Engineer: The target is a VRR-NUC domain-containing protein from Pseudomonadota, possibly just one domain of it: MRESTIEDYLVKRVKEMGGEIRKVRWIGRNGAPDRLVMLPEWSCWVELKAPGEKAKPHQIREHERIRKAGLSVAVIDSLEGVDELLGVV

The starting nanobody, numbered sequentially along the chain, is: EVQLVESGGGLVQAGGSLRLSCVASGITISGDVLAWYRQPPGNERDWVATIRGRSTKYADSVKGRFTVSRDNAKNTLYLQMNSLEPEDTATYYCWDINYIIWGQGTLVTVSS

A model of the two together, with the target as the first chain:
């Protein structure tokens, strides 16, 4: 299963819930998570990977900076992971 | 090192109550999507409850009896289990969906 299939599913499910989702890129900096998911009273940065793949070291460092700022980050590598993140088990 | 450690399991009579704790170390779980699963002896893991932000969701078999909550200041996820039944006997696991990480489990035994 490709990373893009998981990303497309995330986008679909967020929109079905009435949420907002944006593809993100930092200007002048590496390591931005792929997407920002925004729901009422909760938001989460999402790094998407093909099944079994892990975030690269520079991505992990950026995720930790985001978490130290008090924001949520998830690494998602499956359709089941998308459903669990969004609470539609 | 990133770890989730469950505690609070034990032997309890039917109709009793227990509170399970899941303490995270090496990560901050505020904002994470967290869940409880359980594995009855000789069976597969079953979903029990999920918390995302302030939203909670429960399996039908525990609805009304179990309550999931979190204390961000203590970096801890809780499961309050009331009106326990022998069918609730299982090893209970916490799971942080954001990090894709499981705890090691805590055994709950409910005797009749």
């Amino acid at each position: 299963m490709r990373e893009s299939t998981i990303e497309d599913y995330l986008v679909k499910r967020v929109k079905e819930m009435g949420g907002e989702i944006r593809k993100v890129r930092w200007i002048g900096r590496n390591g931005a998570p792929d997407r920002l998911v925004m729901l009422p009273e909760w938001s989460c940065w999402v790094e998407l990977k093909a099944p079994g793949e892990k975030a690269k070291p520079h991505q992990i460092r950026e995720h930790e900076r985001i978490r130290k700022a008090g924001l949520s980050v998830a690494v998602i590598d499956s359709l089941e992971g998308v459903d669990e993140l969004l609470g539609v088990v | 090192e990133v770890q989730l450690v469950e505690s609070g399991g034990g032997l309890v009579q039917a109709g009793g109550s227990l509170r399970l704790s899941c303490v995270a170390s090496g990560i901050t779980i505020s904002g994470d999507v967290l869940a409880w699963y359980r594995q009855p002896p000789g069976n597969e893991r079953d979903w029990v409850a999920t918390i995302r932000g302030r939203s909670t969701k429960y399996a039908d078999s525990v609805k009304g009896r179990f309550t999931v909550s979190r204390d961000n200041a203590k970096n801890t996820l809780y499961l309050q289990m009331n009106s326990l039944e022998p069918e609730d006997t299982a090893t209970y696991y916490c799971w942080d969906i954001n990090y894709i990480i499981w705890g090691q489990g805590t055994l709950v035994t409910v005797s009749s």

Analyst: Every structure here is computed, and every verdict on binding comes from a prediction of the interface, not a measurement.

Engineer: The first step is G31N, in the binder's CDR1. The glycine's backbone hydrogen-bonds to target W42 and S72. What happens?

Analyst: Predicted binding is stronger, so this becomes the parent sequence. N31 gives up the W42 bond but keeps the one to S72, hydrogen-bonds to target G70's backbone and rests against L71 and S72. Binder W95 also gains a hydrogen bond to target E84. A small amide probably suits this loop's available backbone groups.

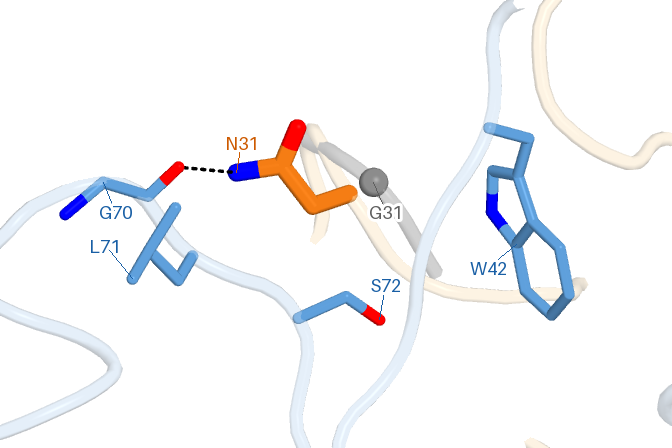
G31N beside target W42, G70, L71 and S72, with the old side chain gray, the new one orange and target residues blue. Only one of the repeated predictions is pictured each time, with dashes for its possible hydrogen bonds; the discussion ignores those that don't recur across predictions.

Engineer: Next is N98Y in CDR3. N98 hydrogen-bonds to target S72 and V73's backbone, lies against V73 and A74, and pairs backbones with V75.

Analyst: Predicted affinity falls sharply, and no reliable binding arrangement emerges. Asparagine's compact amide can both donate and accept hydrogen bonds along this target strand, a fit that a bulky ring probably cannot reproduce.

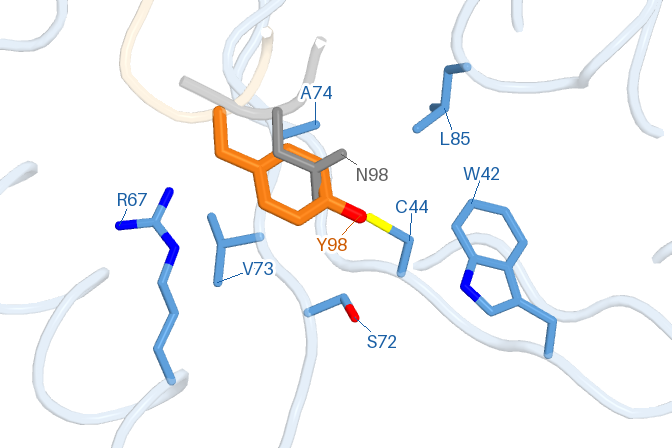
N98Y with target S72, V73 and A74.

Engineer: What about D32Y+Y99Q? D32 in CDR1 has no consistent target contact, while Y99 in CDR3 hydrogen-bonds to target R67 and leans on it.

Analyst: The pair is predicted to impair binding severely, leaving the nanobody's placement uncertain. Losing the ring against R67 could matter, as could a change in CDR1's shape, but the effects cannot be separated.

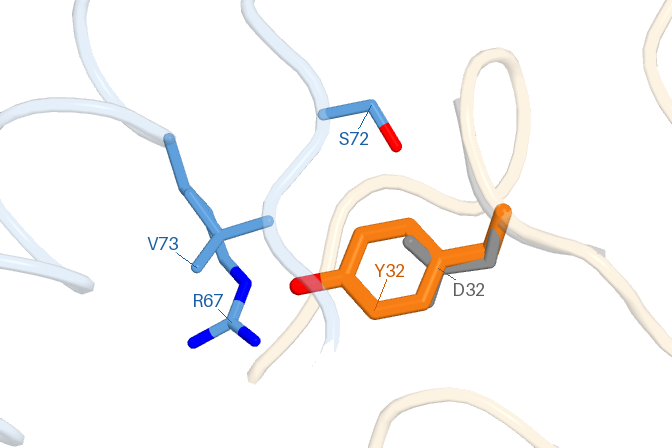
D32Y overlaid on the earlier pose, near target R67, S72 and V73.

Engineer: How does N98D fare, in place of the amide that bonds to target S72 and V73?

Analyst: Predicted binding is far weaker, with no dependable pose. Aspartate is nearly the same size, but it is charged and cannot donate a hydrogen bond. That suggests the site needs the amide's chemistry as well as its shape.

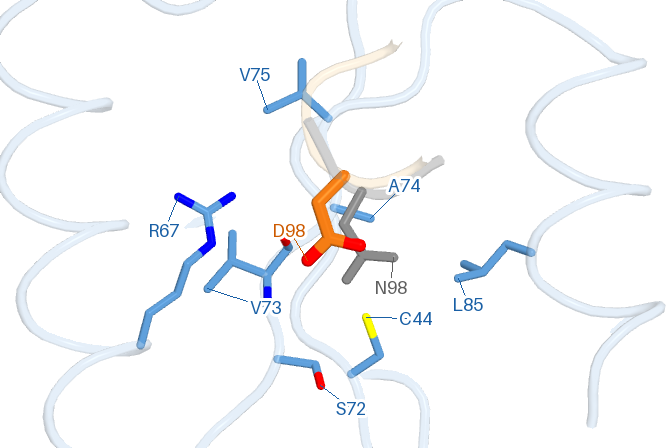
N98D with target S72, V73, A74 and V75.

Engineer: Now R52L in CDR2. The arginine lies against target W42 and hydrogen-bonds to the backbone of L86.

Analyst: This is predicted to diminish binding greatly, and the complex is left unresolved. Leucine is hydrophobic enough for W42, but presumably lacks the reach and polar tip to serve both partners.

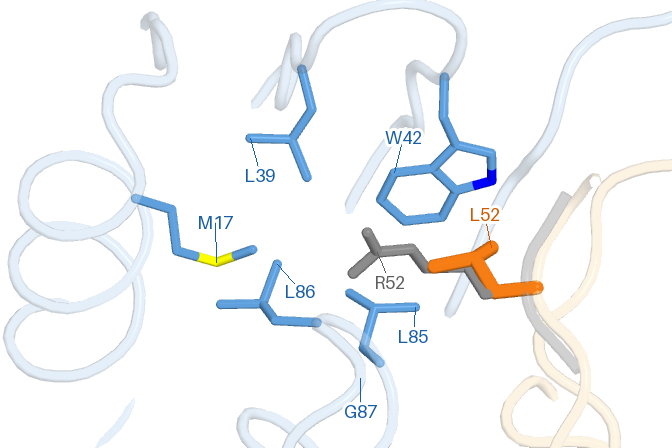
R52L overlaid on the earlier pose, near target W42, L85 and L86.

Engineer: R52P+N98L replaces both that arginine, which links target W42 and L86, and the asparagine along S72 to V75. What follows?

Analyst: Predicted affinity drops steeply, without a trustworthy arrangement. Neither new side chain can hydrogen-bond, and proline also restricts the backbone. Either edit could be responsible.

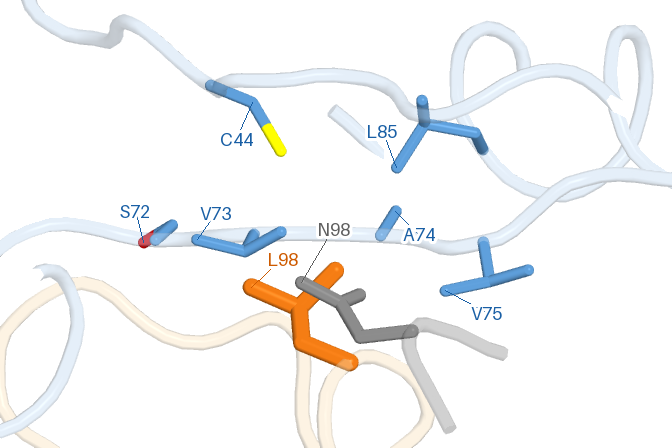
N98L with target S72, V73, A74 and V75.

Engineer: Then comes G53S+I100K. G53 in CDR2 only grazes target W42, and I100 in CDR3 sits against V75.

Analyst: Together they are predicted to improve binding, and both enter the parent sequence. S53 hydrogen-bonds to target E41's backbone and contacts W42, while K100 forms a salt bridge with target D77. Each plausibly adds a polar attachment, though neither can be credited alone.

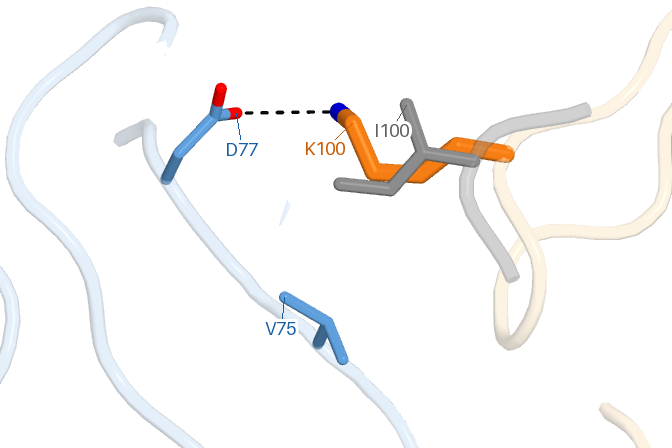
I100K with target V75 and D77.

Engineer: What of T50I+N98R? T50 in CDR2 brushes target E84 and V89, and N98 holds the S72 to V75 stretch.

Analyst: Predicted binding becomes much weaker, and no convincing pose appears. Arginine can donate hydrogen bonds but is probably too long for the asparagine's place. The share due to T50I is unknown.

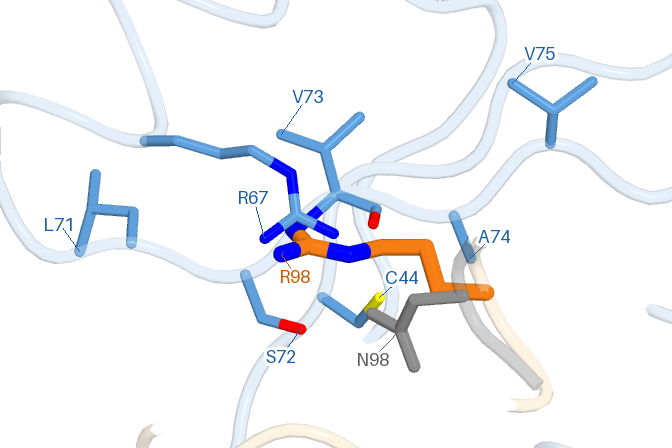
N98R overlaid on the earlier pose, near target R67, S72, V73 and A74.

Engineer: N98T+Y99N changes neighbors: the asparagine bonded to the target strand and the tyrosine against target R67.

Analyst: There is a large fall in predicted affinity. T98 retains only contact with A74. N99 still hydrogen-bonds to R67 but no longer lies against it, and binder N31 loses its packing with S72. Being small and polar is apparently not enough at 98, although the edit at 99 may contribute.

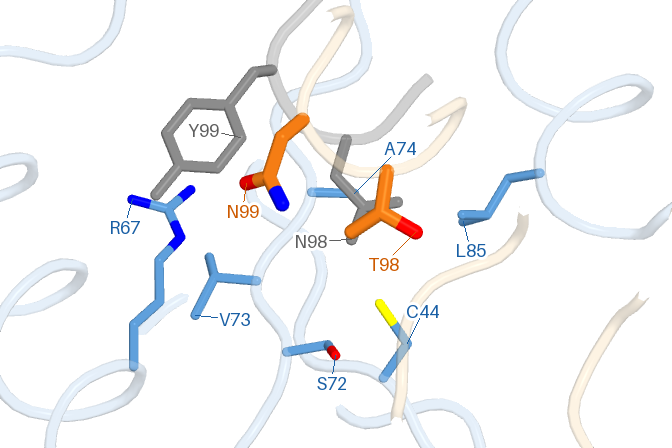
N98T+Y99N with target R67, S72, V73 and A74.

Engineer: And N98D+Y99S, at those same partners of the target strand and R67?

Analyst: It is predicted to impair binding heavily, with no clear placement. N98D was already very damaging alone, so this says little about serine, except that it offers no rescue.

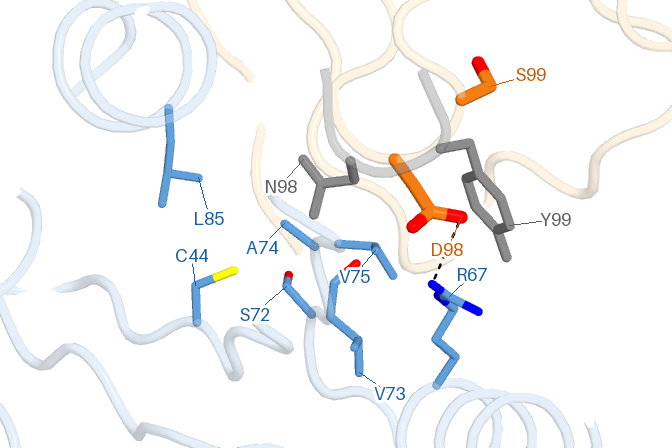
N98D+Y99S with target R67, S72, V73 and V75.

Engineer: Consider N31F+N98F. N31 hydrogen-bonds to target G70 and S72, and N98 continues from S72 to V75.

Analyst: Predicted binding is far weaker, and the modelled complex is unreliable. Both amides become large rings incapable of their hydrogen bonds, which probably mismatches this stretch of target. The cost of N31F itself remains open.

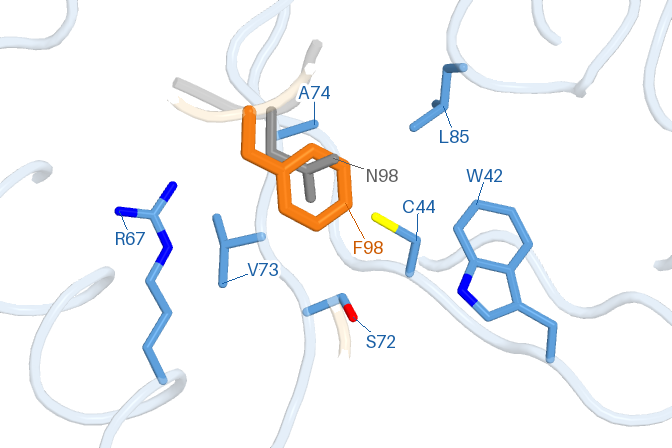
N98F with target W42, S72, V73 and A74.

Engineer: What does I97H do? This CDR3 isoleucine rests on E84 and L85 in a target helix.

Analyst: Predicted affinity plunges, and no firm pose is found. A flat, polar ring is likely a poor substitute for a branched hydrocarbon against L85.

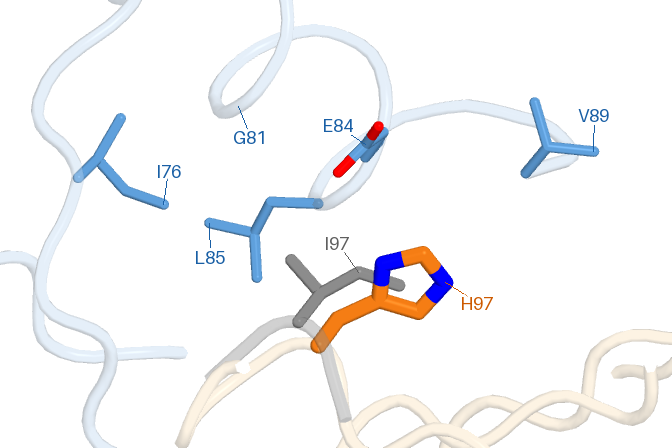
I97H with target E84 and L85.

Engineer: Next, I97M+K100Y replaces that isoleucine on target E84 and L85, along with the lysine paired with D77.

Analyst: The combination is predicted to diminish binding drastically, leaving the pose in doubt. Methionine is hydrophobic but more flexible and unbranched, and tyrosine cannot form the salt bridge. Either difference might explain it.

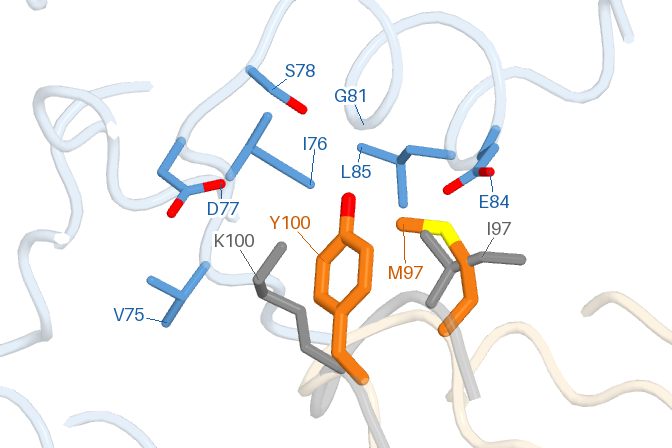
I97M+K100Y with target V75, D77, E84 and L85.

Engineer: N31G restores the original glycine, replacing the asparagine that contacts target G70 and S72. How does it compare?

Analyst: Predicted binding is much weaker than the parent sequence's. G31 keeps only the backbone bond to S72. Binder V33 loses target L85, binder Y37 loses its hydrogen bond to E84, and binder R52 shifts its bond from L86's backbone to L85's. N31 may therefore help seat the whole nanobody.

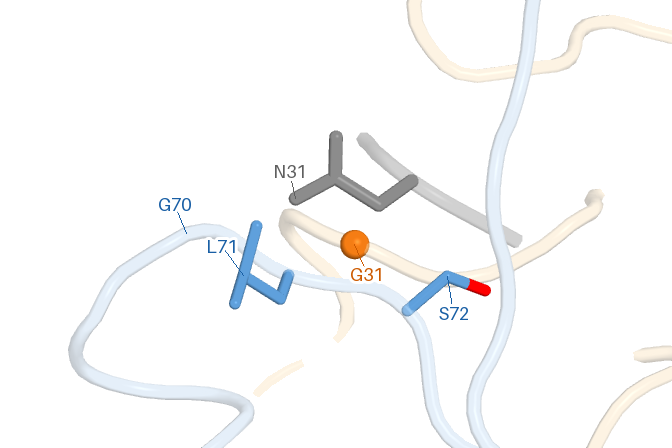
N31G with target G70, L71 and S72.

Engineer: How about D32Q+K100R? D32 has no regular target partner, and K100 forms the salt bridge to target D77.

Analyst: Predicted affinity falls a long way, with no credible arrangement. Arginine preserves the charge, so the contacts offer no clear explanation. D32 might support CDR1's shape, but it is never changed alone.

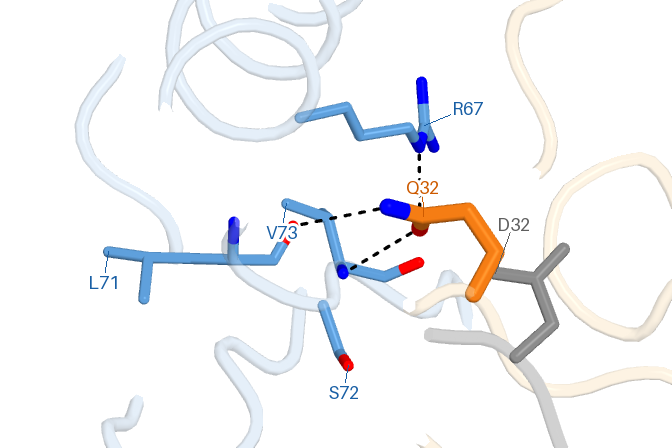
D32Q with target R67, L71, S72 and V73.

Engineer: Now V33L in CDR1, where valine nestles against target W42 and L85.

Analyst: It is predicted to impair binding. Leucine keeps both partners, and binder T28 gains hydrogen bonds to target E64 and R67. However, binder Y37, R52 and Y99 lose theirs to E84, L86 and R67, respectively. The extra bulk seems to nudge the nanobody out of position.

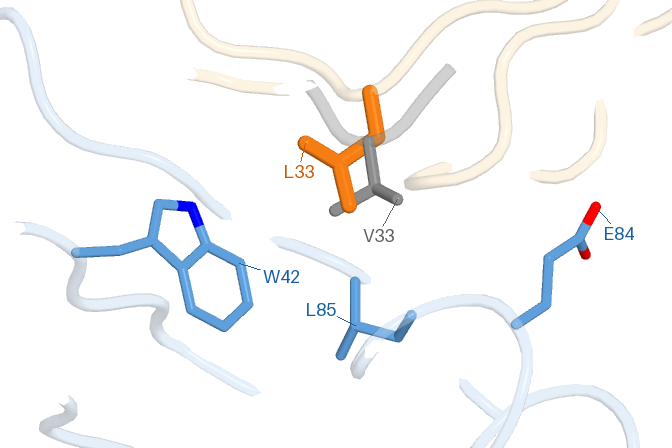
V33L with target W42, E84 and L85.

Engineer: What happens with R52N, at the arginine spanning target W42 and L86's backbone?

Analyst: Predicted binding is weaker, though less so than with leucine earlier. N52 only skims target L85, L86 and G87. Binder R54 picks up W42, but V33 and S53 lose it, and S53 also loses its E41 bond. Both substitutions suggest that arginine's length matters along with its polar tip.

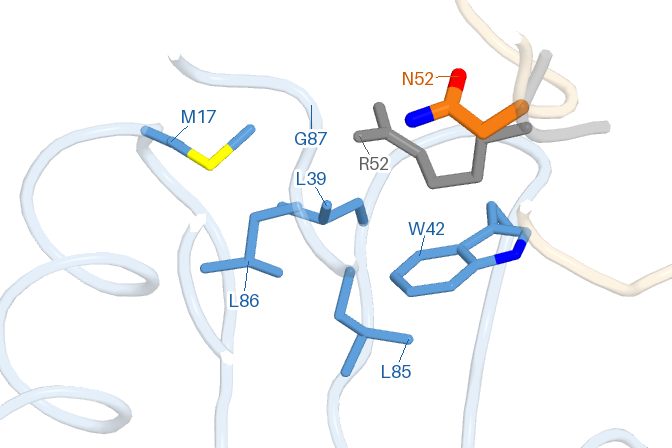
R52N with target W42, L85, L86 and G87.

Engineer: Take S55R+Y99R. S55 in CDR2 has no lasting target contact, and Y99 hydrogen-bonds to target R67 and lies against it.

Analyst: The pair is predicted to boost binding, and both edits join the parent sequence. R99 forms a salt bridge with target E64 and still rests against R67, despite their like charges. Binder N31 regains contact with L71, while S53 loses E41 and W42. R55 finds no steady partner, so the salt bridge is the likelier cause, though it is not isolated.

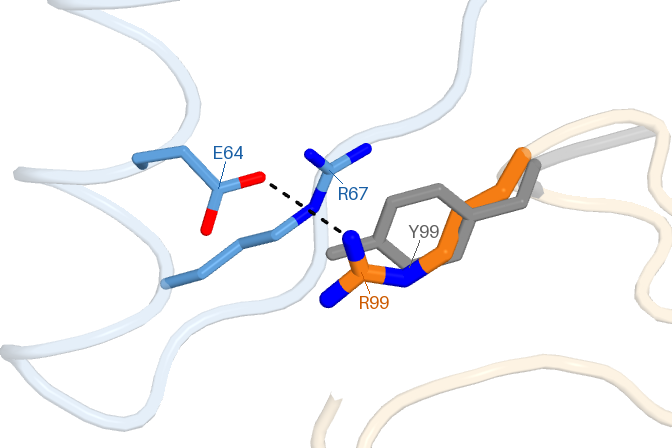
Y99R with target E64 and R67.

Engineer: And R54W+K100T? R54 in CDR2 forms a salt bridge with target E41, as K100 does with D77.

Analyst: Predicted affinity falls markedly. W54 settles against target L39, W42 and L86, while T100 hardly reaches V75. Binder R52 gains a bond to E84's backbone, but it and V33 lose W42, and N31 loses L71. The new hydrophobic contact apparently cannot offset the lost charge pairs and the disturbance around W42.

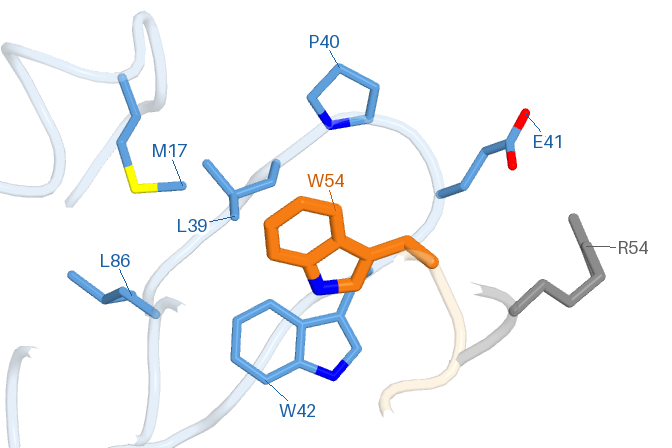
R54W with target L39, E41, W42 and L86.

Engineer: Which design comes out best overall?

Analyst: The one carrying G31N+G53S+S55R+Y99R+I100K. Its predicted binding is far stronger than the starting design's, and its interface is modelled with confidence. Its sequence is: EVQLVESGGGLVQAGGSLRLSCVASGITISNDVLAWYRQPPGNERDWVATIRSRRTKYADSVKGRFTVSRDNAKNTLYLQMNSLEPEDTATYYCWDINRKIWGQGTLVTVSS

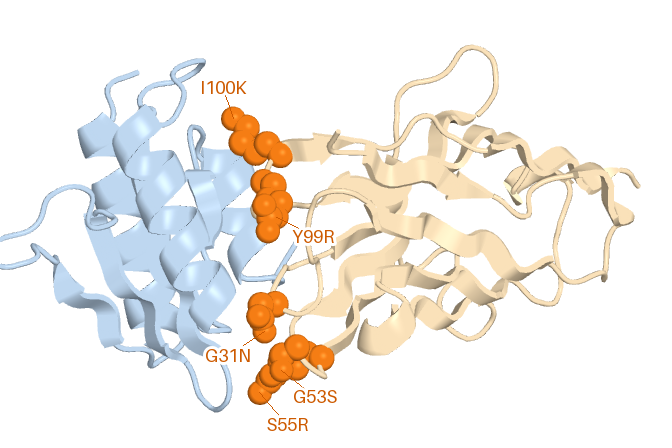
The whole final complex, with the target pale blue, the binder pale orange and side chains that differ from the start as orange spheres.

Engineer: What does this target want from a binder?

Analyst: The predictions favor small amides along target G70 to V75: binder N31 at the loop and N98 at the strand. Every variant replacing N98 has much weaker predicted binding. Around target W42, L85 and L86, they favor the compact hydrophobic binder residues V33 and I97, plus R52 with its long reach and hydrogen-bonding tip. Binder Y37 and W95 supply hydrogen bonds to target E84.

Positive side chains at binder 54, 99 and 100 appear to suit target E41, E64 and D77, respectively, though that evidence comes from paired edits. The predictions argue against rings or charges at 98, glycine at 31, extra bulk at 33, histidine at 97, a shorter side chain at 52, and trading away the salt bridges for hydrophobic contact.